# Fitting an antibody to a helicase-associated domain

The surface this antibody covers is mostly helical, with a lysine-rich stretch, a hydrophobic patch of tryptophan and leucines, and acidic side chains near a short loop. It belongs to a helicase-associated domain-containing protein from Prevotellaceae.

Target sequence: MATVNETKWLTKYQQLKDYVEQHHQLPDKKKVENRGLLNWWKYNKKLAKLDKLSEEKLRMLQELSDSRIIKSDKKALFL

Starting antibody Fv: VH: QVQLVQSGAEVKKPGASVKVSCKAFGYTFTYYSIHWVRQAPGQGLEWVGWIRPRNGRTNYAQKFQGRVTMTRDTSISTAYMELSRLRSDDTAVYYCARASFLDYPFRIWGQGTMVTVSS VL: DIQMTQSPSSVSASVGDRVTIACRASESIDDDLNWYQQRPGKAPQLLIYAADILQSGVPSRFSGSGSGTDFTLTINSLQPEDFATYYCQQDDSLSVTFGGGTKLEIK

A model of the two together, with the target as the first chain:
Amino acid sequence: MATVNETKWLTKYQQLKDYVEQHHQLPDKKKVENRGLLNWWKYNKKLAKLDKLSEEKLRMLQELSDSRIIKSDKKALFL
Amino acid sequence: QVQLVQSGAEVKKPGASVKVSCKAFGYTFTYYSIHWVRQAPGQGLEWVGWIRPRNGRTNYAQKFQGRVTMTRDTSISTAYMELSRLRSDDTAVYYCARASFLDYPFRIWGQGTMVTVSS
Amino acid sequence: DIQMTQSPSSVSASVGDRVTIACRASESIDDDLNWYQQRPGKAPQLLIYAADILQSGVPSRFSGSGSGTDFTLTINSLQPEDFATYYCQQDDSLSVTFGGGTKLEIK
């Protein structure tokens, strides 16, 4: 069974994953409407820097990050 | 012990290509990104790009787009950087570095590979 | 790309001095700022990450501060081994950028 903290983490992960799948980018830091998701991402990035995330969560966040579109991908998409 | 060991120094003529290797030891190669950073003599650090060993995805600095290719061979835990159409201003020490996750921070650096481009 | 401007480009100081190095980002990078030390002929080594967190094994005379766009590296009571070049580096975006470096020389 997932703990309350595991369930909260997975809920935020899924919300951010859904956002990135739809928009192909992290939330814009200048827009308040999605600031909570960006703050959650930044918090987990800091936990990763501190070696305070499990390998499973690191893998999940890496996959989420890799689902973003980078400049070279955008060029190929629109040519 | 976690370490990155790079291939030896290279001397190349303008117009040639160079392929530098970076072999990883002491950790699961596919879990962490490899970045390449170069430094011309007497100059600062310049980011070249990264590769994700798990899936081969790359991201290159715009300056190098079209001339750099980063690859890896997961069976021998080795990343490669190939730079083509070399010119004298590509003379630099080329470092590989392991990012912990995403891009951050570079805790483990290779020893550097000197690439000299001269006629 | 996020541009990183580092100042000064060089500084001459004596053992025991306090040295401050500045780094400015072209846009907010929150606390996604790292500091590296590079001794001549060696690969860079991480000193500080997340703007103000000392990497394991780094002496407490090093400290970092700042968030957003303006960051500072401070070395208190400079030691002979601290004469090196220092680089800031942002890791907010997928495309990494370094500051131009600050060379710390013995007076």

Every structure and outcome here is a computed prediction, with no affinity measurement behind it. Numbering runs sequentially along each chain rather than by an antibody scheme. Binder residues are marked heavy-chain or light-chain, and unmarked residues are the target's. Each trial is compared with the working design, the best so far.

## Trial 1

Heavy-chain Pro105 grazes Lys49, while light-chain Asp32 forms salt bridges with Lys42, Lys45 and Lys49. What comes of changing heavy-chain proline 105 to leucine and light-chain aspartate 32 to glutamate?

Result: The design ranks better, and both substitutions stay. The leucine packs against Lys49, and the glutamate lies along Lys42 and Lys45, bridging to the latter. Added packing may outweigh contacts lost elsewhere.

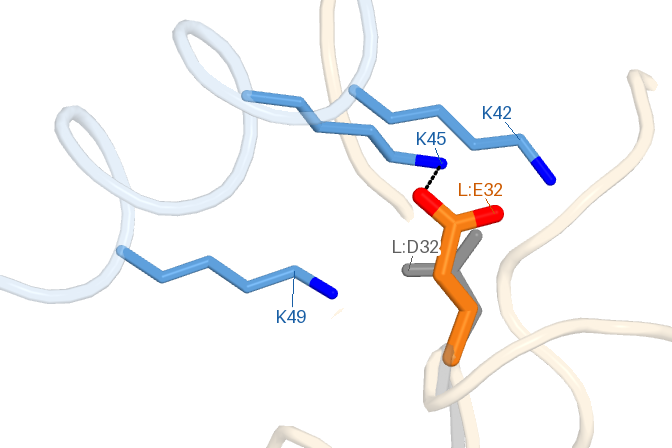
Light-chain aspartate 32 to glutamate, with the old side chain gray, the new orange, and target Lys42, Lys45 and Lys49 blue. Throughout, dashed lines are the polar contacts of just the one model drawn; the description keeps to bonds found in a majority of the models.

## Trial 2

Heavy-chain Arg57 pairs with Asp66 and Asp73 and hydrogen-bonds to target backbone; light-chain Asp91 pairs with Lys45 and Lys49. What if we change heavy-chain arginine 57 to lysine and light-chain aspartate 91 to threonine?

Result: It ranks far worse, with no reliably predicted pose. Lysine has fewer hydrogen-bond donors than arginine and threonine lacks the charge, so either could be responsible.

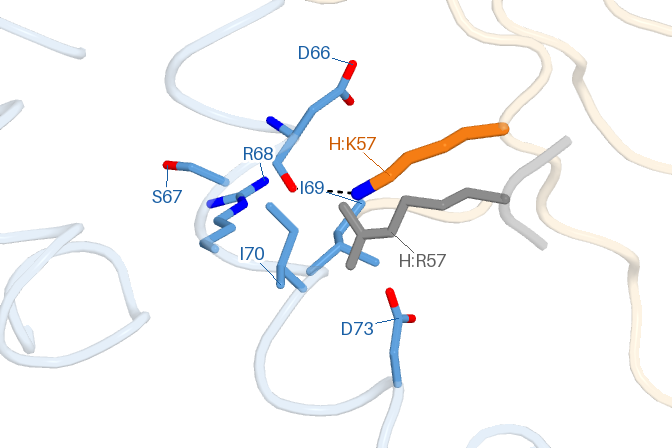
Heavy-chain arginine 57 to lysine, with Asp66, Arg68 and Asp73.

## Trial 3

Heavy-chain Arg57 also rests on Ile70, as does heavy-chain Asn59. How do heavy-chain arginine 57 to tyrosine and asparagine 59 to histidine fare?

Result: The pair ranks worse. The antibody shifts, and both new rings only skim the target. Losing arginine's salt bridges and backbone bonds is a plausible cause.

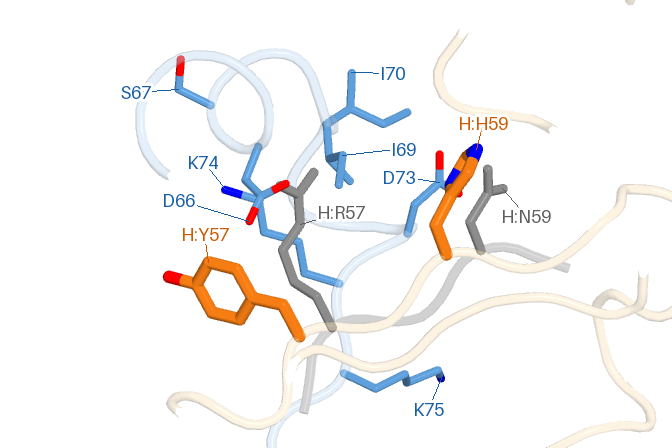
Heavy-chain arginine 57 to tyrosine and asparagine 59 to histidine, with Asp66, Ile70 and Asp73.

## Trial 4

In CDR-H3, heavy-chain Phe101 contacts Gln62 and Ser65, and heavy-chain Asp103 lies against Lys45 and Lys49. What about heavy-chain phenylalanine 101 to histidine and aspartate 103 to asparagine?

Result: This ranks better and becomes the working design. Histidine still meets Gln62, while asparagine adds a hydrogen bond to the Lys45 backbone. A neutral residue may suit this spot, where aspartate makes no salt bridge.

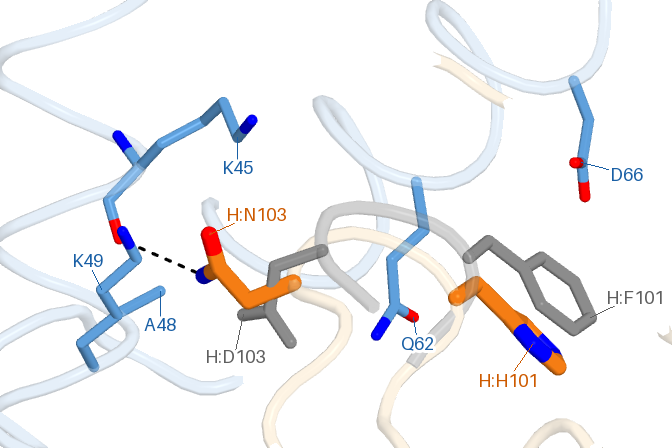
Heavy-chain aspartate 103 to asparagine and phenylalanine 101 to histidine, with Lys45, Lys49 and Gln62.

## Trial 5

Heavy-chain Thr58 brushes Ile70 and Ser72; light-chain Asp92 pairs with Lys29 and Lys42. What follows from heavy-chain threonine 58 to serine and light-chain aspartate 92 to tyrosine?

Result: The variant ranks worse. Serine changes little, while tyrosine leans on Lys42, which loses contact with light-chain Glu32. The missing charge pairs probably explain the drop.

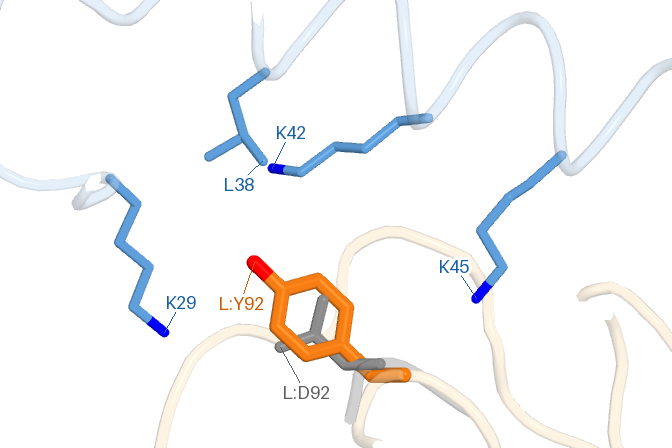
Light-chain aspartate 92 to tyrosine, with Lys29 and Lys42.

## Trial 6

Heavy-chain Arg52 forms a salt bridge with Asp66, and heavy-chain His101 touches Gln62. Where do heavy-chain arginine 52 to asparagine and histidine 101 to phenylalanine lead?

Result: The ranking is about the same, so neither is kept. Phenylalanine retains the Gln62 contact, and asparagine hardly reaches Asp66. Heavy-chain Asn55 and Arg57 gain bonds to that aspartate, perhaps compensating.

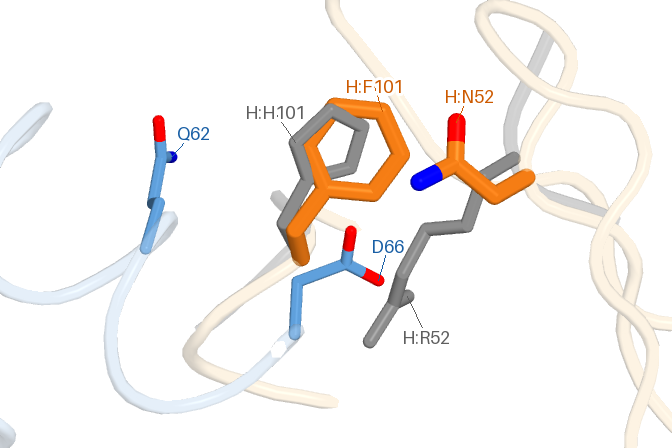
Heavy-chain histidine 101 to phenylalanine and arginine 52 to asparagine, with Gln62 and Asp66.

## Trial 7

Light-chain Asp30 pairs with Lys42, and light-chain Leu94 rests against Arg68. What happens with light-chain aspartate 30 to serine and leucine 94 to isoleucine?

Result: The rank holds roughly level, and the working design stands. Serine gives up the salt bridge, while isoleucine touches both Arg68 and Ile70, possibly an even trade.

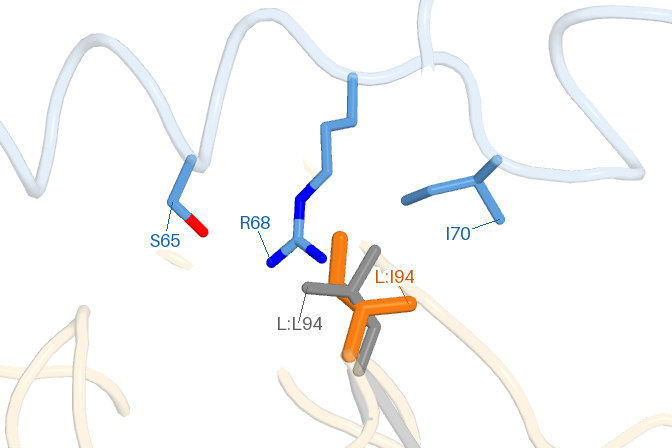
Light-chain leucine 94 to isoleucine, with Arg68 and Ile70.

## Trial 8

Light-chain Glu32 now bridges Lys42 and Lys45, and light-chain Tyr49, in the framework, meets target Lys49. How about light-chain glutamate 32 to arginine and tyrosine 49 to tryptophan?

Result: Together they rank far worse, and the antibody cannot be placed with confidence. Arginine is likely repelled by the lysines, though tryptophan's bulk could contribute.

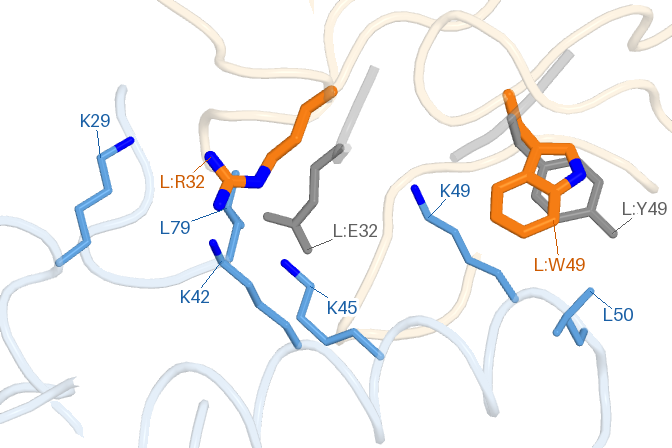
Light-chain glutamate 32 to arginine and tyrosine 49 to tryptophan, with target Lys42, Lys45 and Lys49.

## Trial 9

Heavy-chain Ser100 scarcely reaches Gln62, and the backbone of light-chain Ser28 hydrogen-bonds to Lys29. What do heavy-chain serine 100 to leucine and light-chain serine 28 to glutamate do?

Result: They rank better and are carried forward. Leucine settles against Leu58 and Gln62, glutamate preserves the backbone bond, and CDR-H2 gains contacts with Asp66. Leucine's longer reach or extra negative charge near the lysines may help.

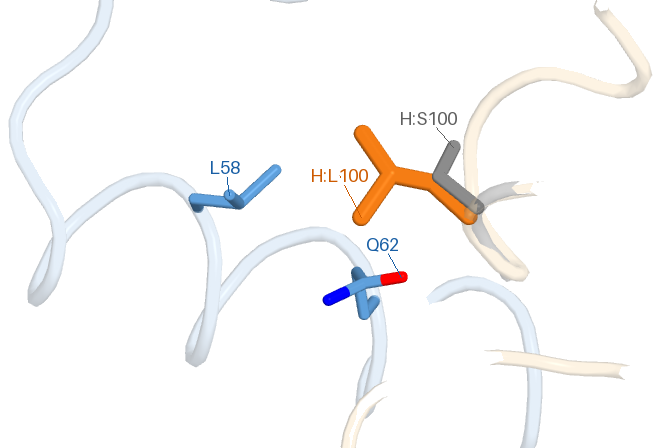
Heavy-chain serine 100 to leucine, with Leu58 and Gln62.

## Trial 10

Heavy-chain Leu100 covers Leu58 and Gln62, while heavy-chain His101 contacts Gln62, Ser65 and Asp66. What if we try heavy-chain leucine 100 to glutamine and histidine 101 to arginine?

Result: It is roughly a tie, and neither is adopted. Glutamine hydrogen-bonds to Asp51 and the Ala48 backbone; arginine pairs with Glu55 and touches Leu58. These gains seem to offset contacts lost at Asp66.

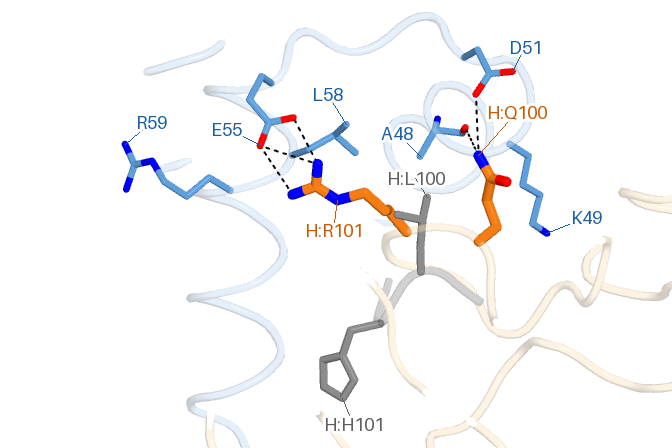
Heavy-chain leucine 100 to glutamine and histidine 101 to arginine, with Asp51, Glu55 and Leu58, the old binder overlaid on the new pose.

## Trial 11

Heavy-chain Tyr31 skims Gln62, and light-chain Tyr49 lies on target Lys49 and Leu50. How do heavy-chain tyrosine 31 to phenylalanine and light-chain tyrosine 49 to glutamate compare?

Result: The design ranks far worse. Glutamate bridges to Lys49 without replacing the ring's packing, phenylalanine finds no lasting contact, and other heavy-chain contacts with Leu58 and Asp66 disappear. Aromatic packing may matter more here than another charge pair.

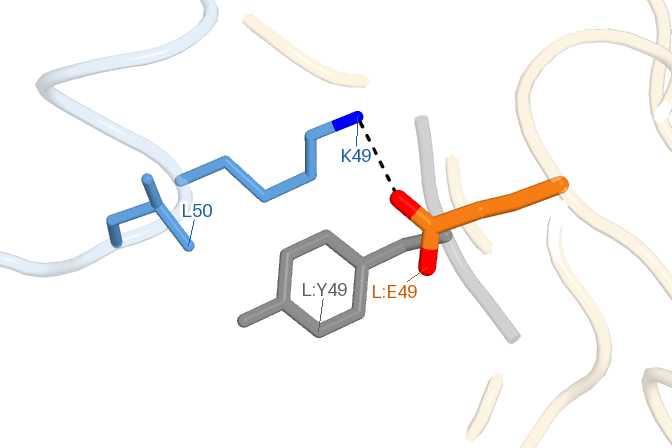
Light-chain tyrosine 49 to glutamate, with target Lys49 and Leu50.

## Trial 12

Heavy-chain Arg52 pairs with Glu63 and Asp66, and light-chain Glu32 with Lys42 and Lys45. What comes of heavy-chain arginine 52 to lysine and light-chain glutamate 32 to tyrosine?

Result: This ranks far worse, yielding no dependable pose. Since trial 6 tolerates losing the arginine, removing the acid is the likelier cause.

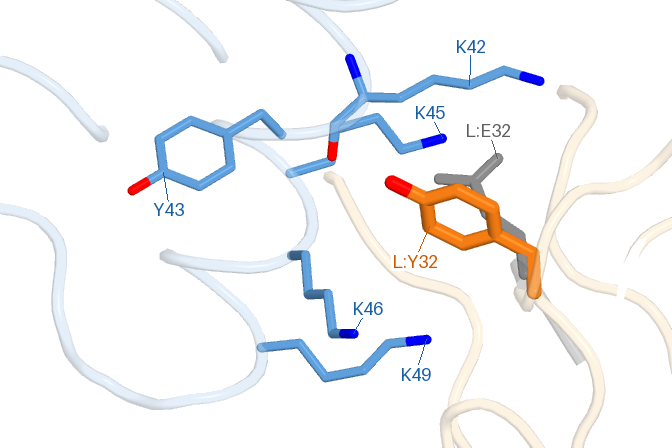
Light-chain glutamate 32 to tyrosine, with Lys42 and Lys45.

## Trial 13

Heavy-chain Arg52 holds those same salt bridges, and light-chain Leu94 touches Arg68 and Ile70. What about heavy-chain arginine 52 to asparagine with light-chain leucine 94 to aspartate?

Result: The ranking hardly moves, and the working design stays. Asparagine only grazes Asp66, while aspartate pairs with Arg68, perhaps making up for lost contacts.

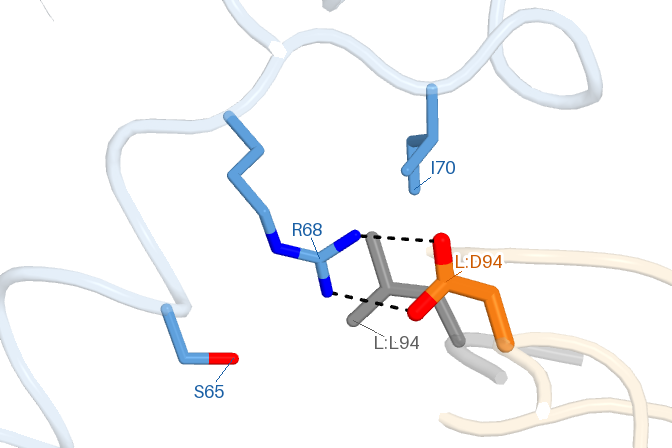
Light-chain leucine 94 to aspartate, with Arg68 and Ile70.

## Trial 14

Heavy-chain Asn103 lies against Lys45 and Lys49 and bonds to the Lys45 backbone; light-chain Leu94 meets Arg68 and Ile70. Where do heavy-chain asparagine 103 to serine and light-chain leucine 94 to asparagine land?

Result: They rank about the same and are set aside. Serine retains the packing without the hydrogen bond, suggesting that bond is dispensable. The new asparagine merely brushes Arg68 and Ile70.

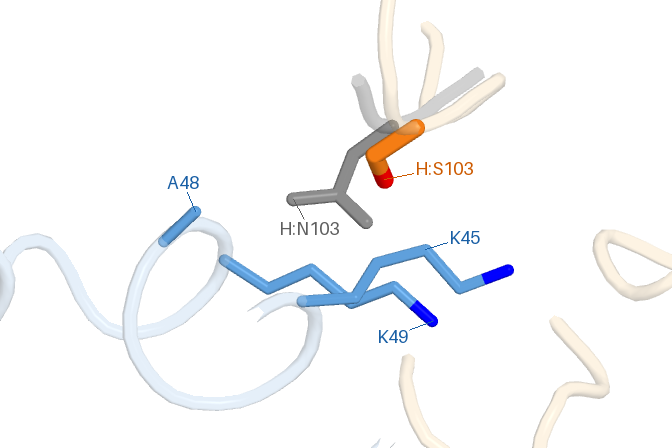
Heavy-chain asparagine 103 to serine, with Lys45 and Lys49.

## Trial 15

Heavy-chain Asn103 still sits by Lys45 and Lys49, and light-chain Glu27 pairs with Lys29. What follows from heavy-chain asparagine 103 to glutamate and light-chain glutamate 27 to lysine?

Result: The combination ranks far worse. The new glutamate touches only Lys49, and the new lysine has no stable partner. Lys29 gains a salt bridge to light-chain Glu28 but loses one to light-chain Asp92. Charge reversal, an ill-fitting acid in CDR-H3, or both could be responsible.

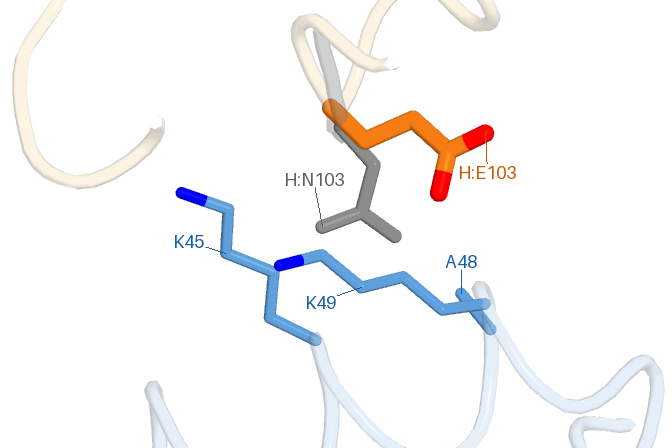
Heavy-chain asparagine 103 to glutamate, with Lys45 and Lys49.

## Trial 16

Heavy-chain Leu102 nestles among Trp41, Lys45, Leu61 and Gln62, and heavy-chain Leu105 meets Lys49. How do heavy-chain leucine 102 to phenylalanine and leucine 105 to valine fare?

Result: They rank worse. Valine still touches Lys49 and phenylalanine reaches more of the target, but heavy-chain His101 loses its Ser65 packing and Asp66 hydrogen bond. The ring may crowd its neighbors.

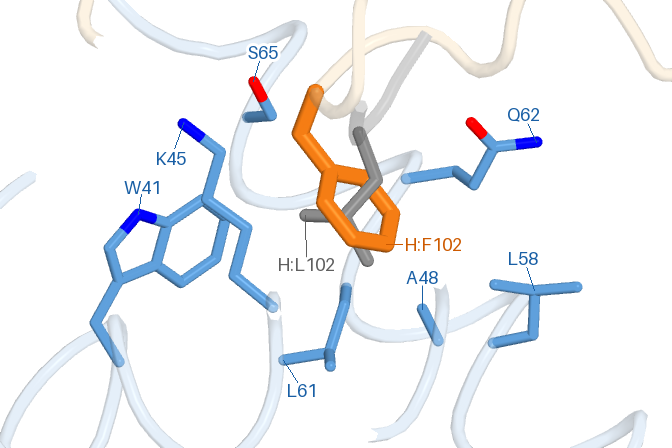
Heavy-chain leucine 102 to phenylalanine, with Trp41, Leu61 and Gln62.

## The best design and its lessons

The design from trial 9 is the best overall and ranks far better than the start. It carries heavy-chain Leu100, His101, Asn103 and Leu105, plus light-chain Glu28 and Glu32.

Final sequence: VH: QVQLVQSGAEVKKPGASVKVSCKAFGYTFTYYSIHWVRQAPGQGLEWVGWIRPRNGRTNYAQKFQGRVTMTRDTSISTAYMELSRLRSDDTAVYYCARALHLNYLFRIWGQGTMVTVSS VL: DIQMTQSPSSVSASVGDRVTIACRASEEIDDELNWYQQRPGKAPQLLIYAADILQSGVPSRFSGSGSGTDFTLTINSLQPEDFATYYCQQDDSLSVTFGGGTKLEIK

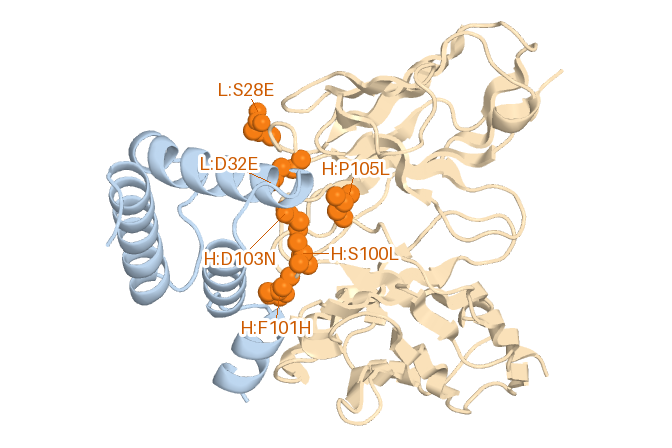
The whole final complex, target pale blue and binder pale orange, with side chains that differ from the start as orange spheres.

Because substitutions come in pairs, lessons about single positions are inferences. The predictions favor acids at light-chain 27, 32, 91 and 92, facing the lysines, and tyrosine at light-chain 49 against target Lys49 and Leu50. They also favor arginine at heavy-chain 57, reaching Asp66, Asp73 and nearby backbone.

In CDR-H3, they favor leucine at heavy-chain 102 in the Trp41 patch, leucine at heavy-chain 105, a small neutral polar residue at heavy-chain 103, and perhaps something longer than serine at heavy-chain 100. Heavy-chain 52 and 101 and light-chain 30 and 94 appear more forgiving.

The predictions argue against removing or reversing the key light-chain charges, replacing heavy-chain Arg57, enlarging heavy-chain Leu102, or adding an acid simply because a lysine is nearby.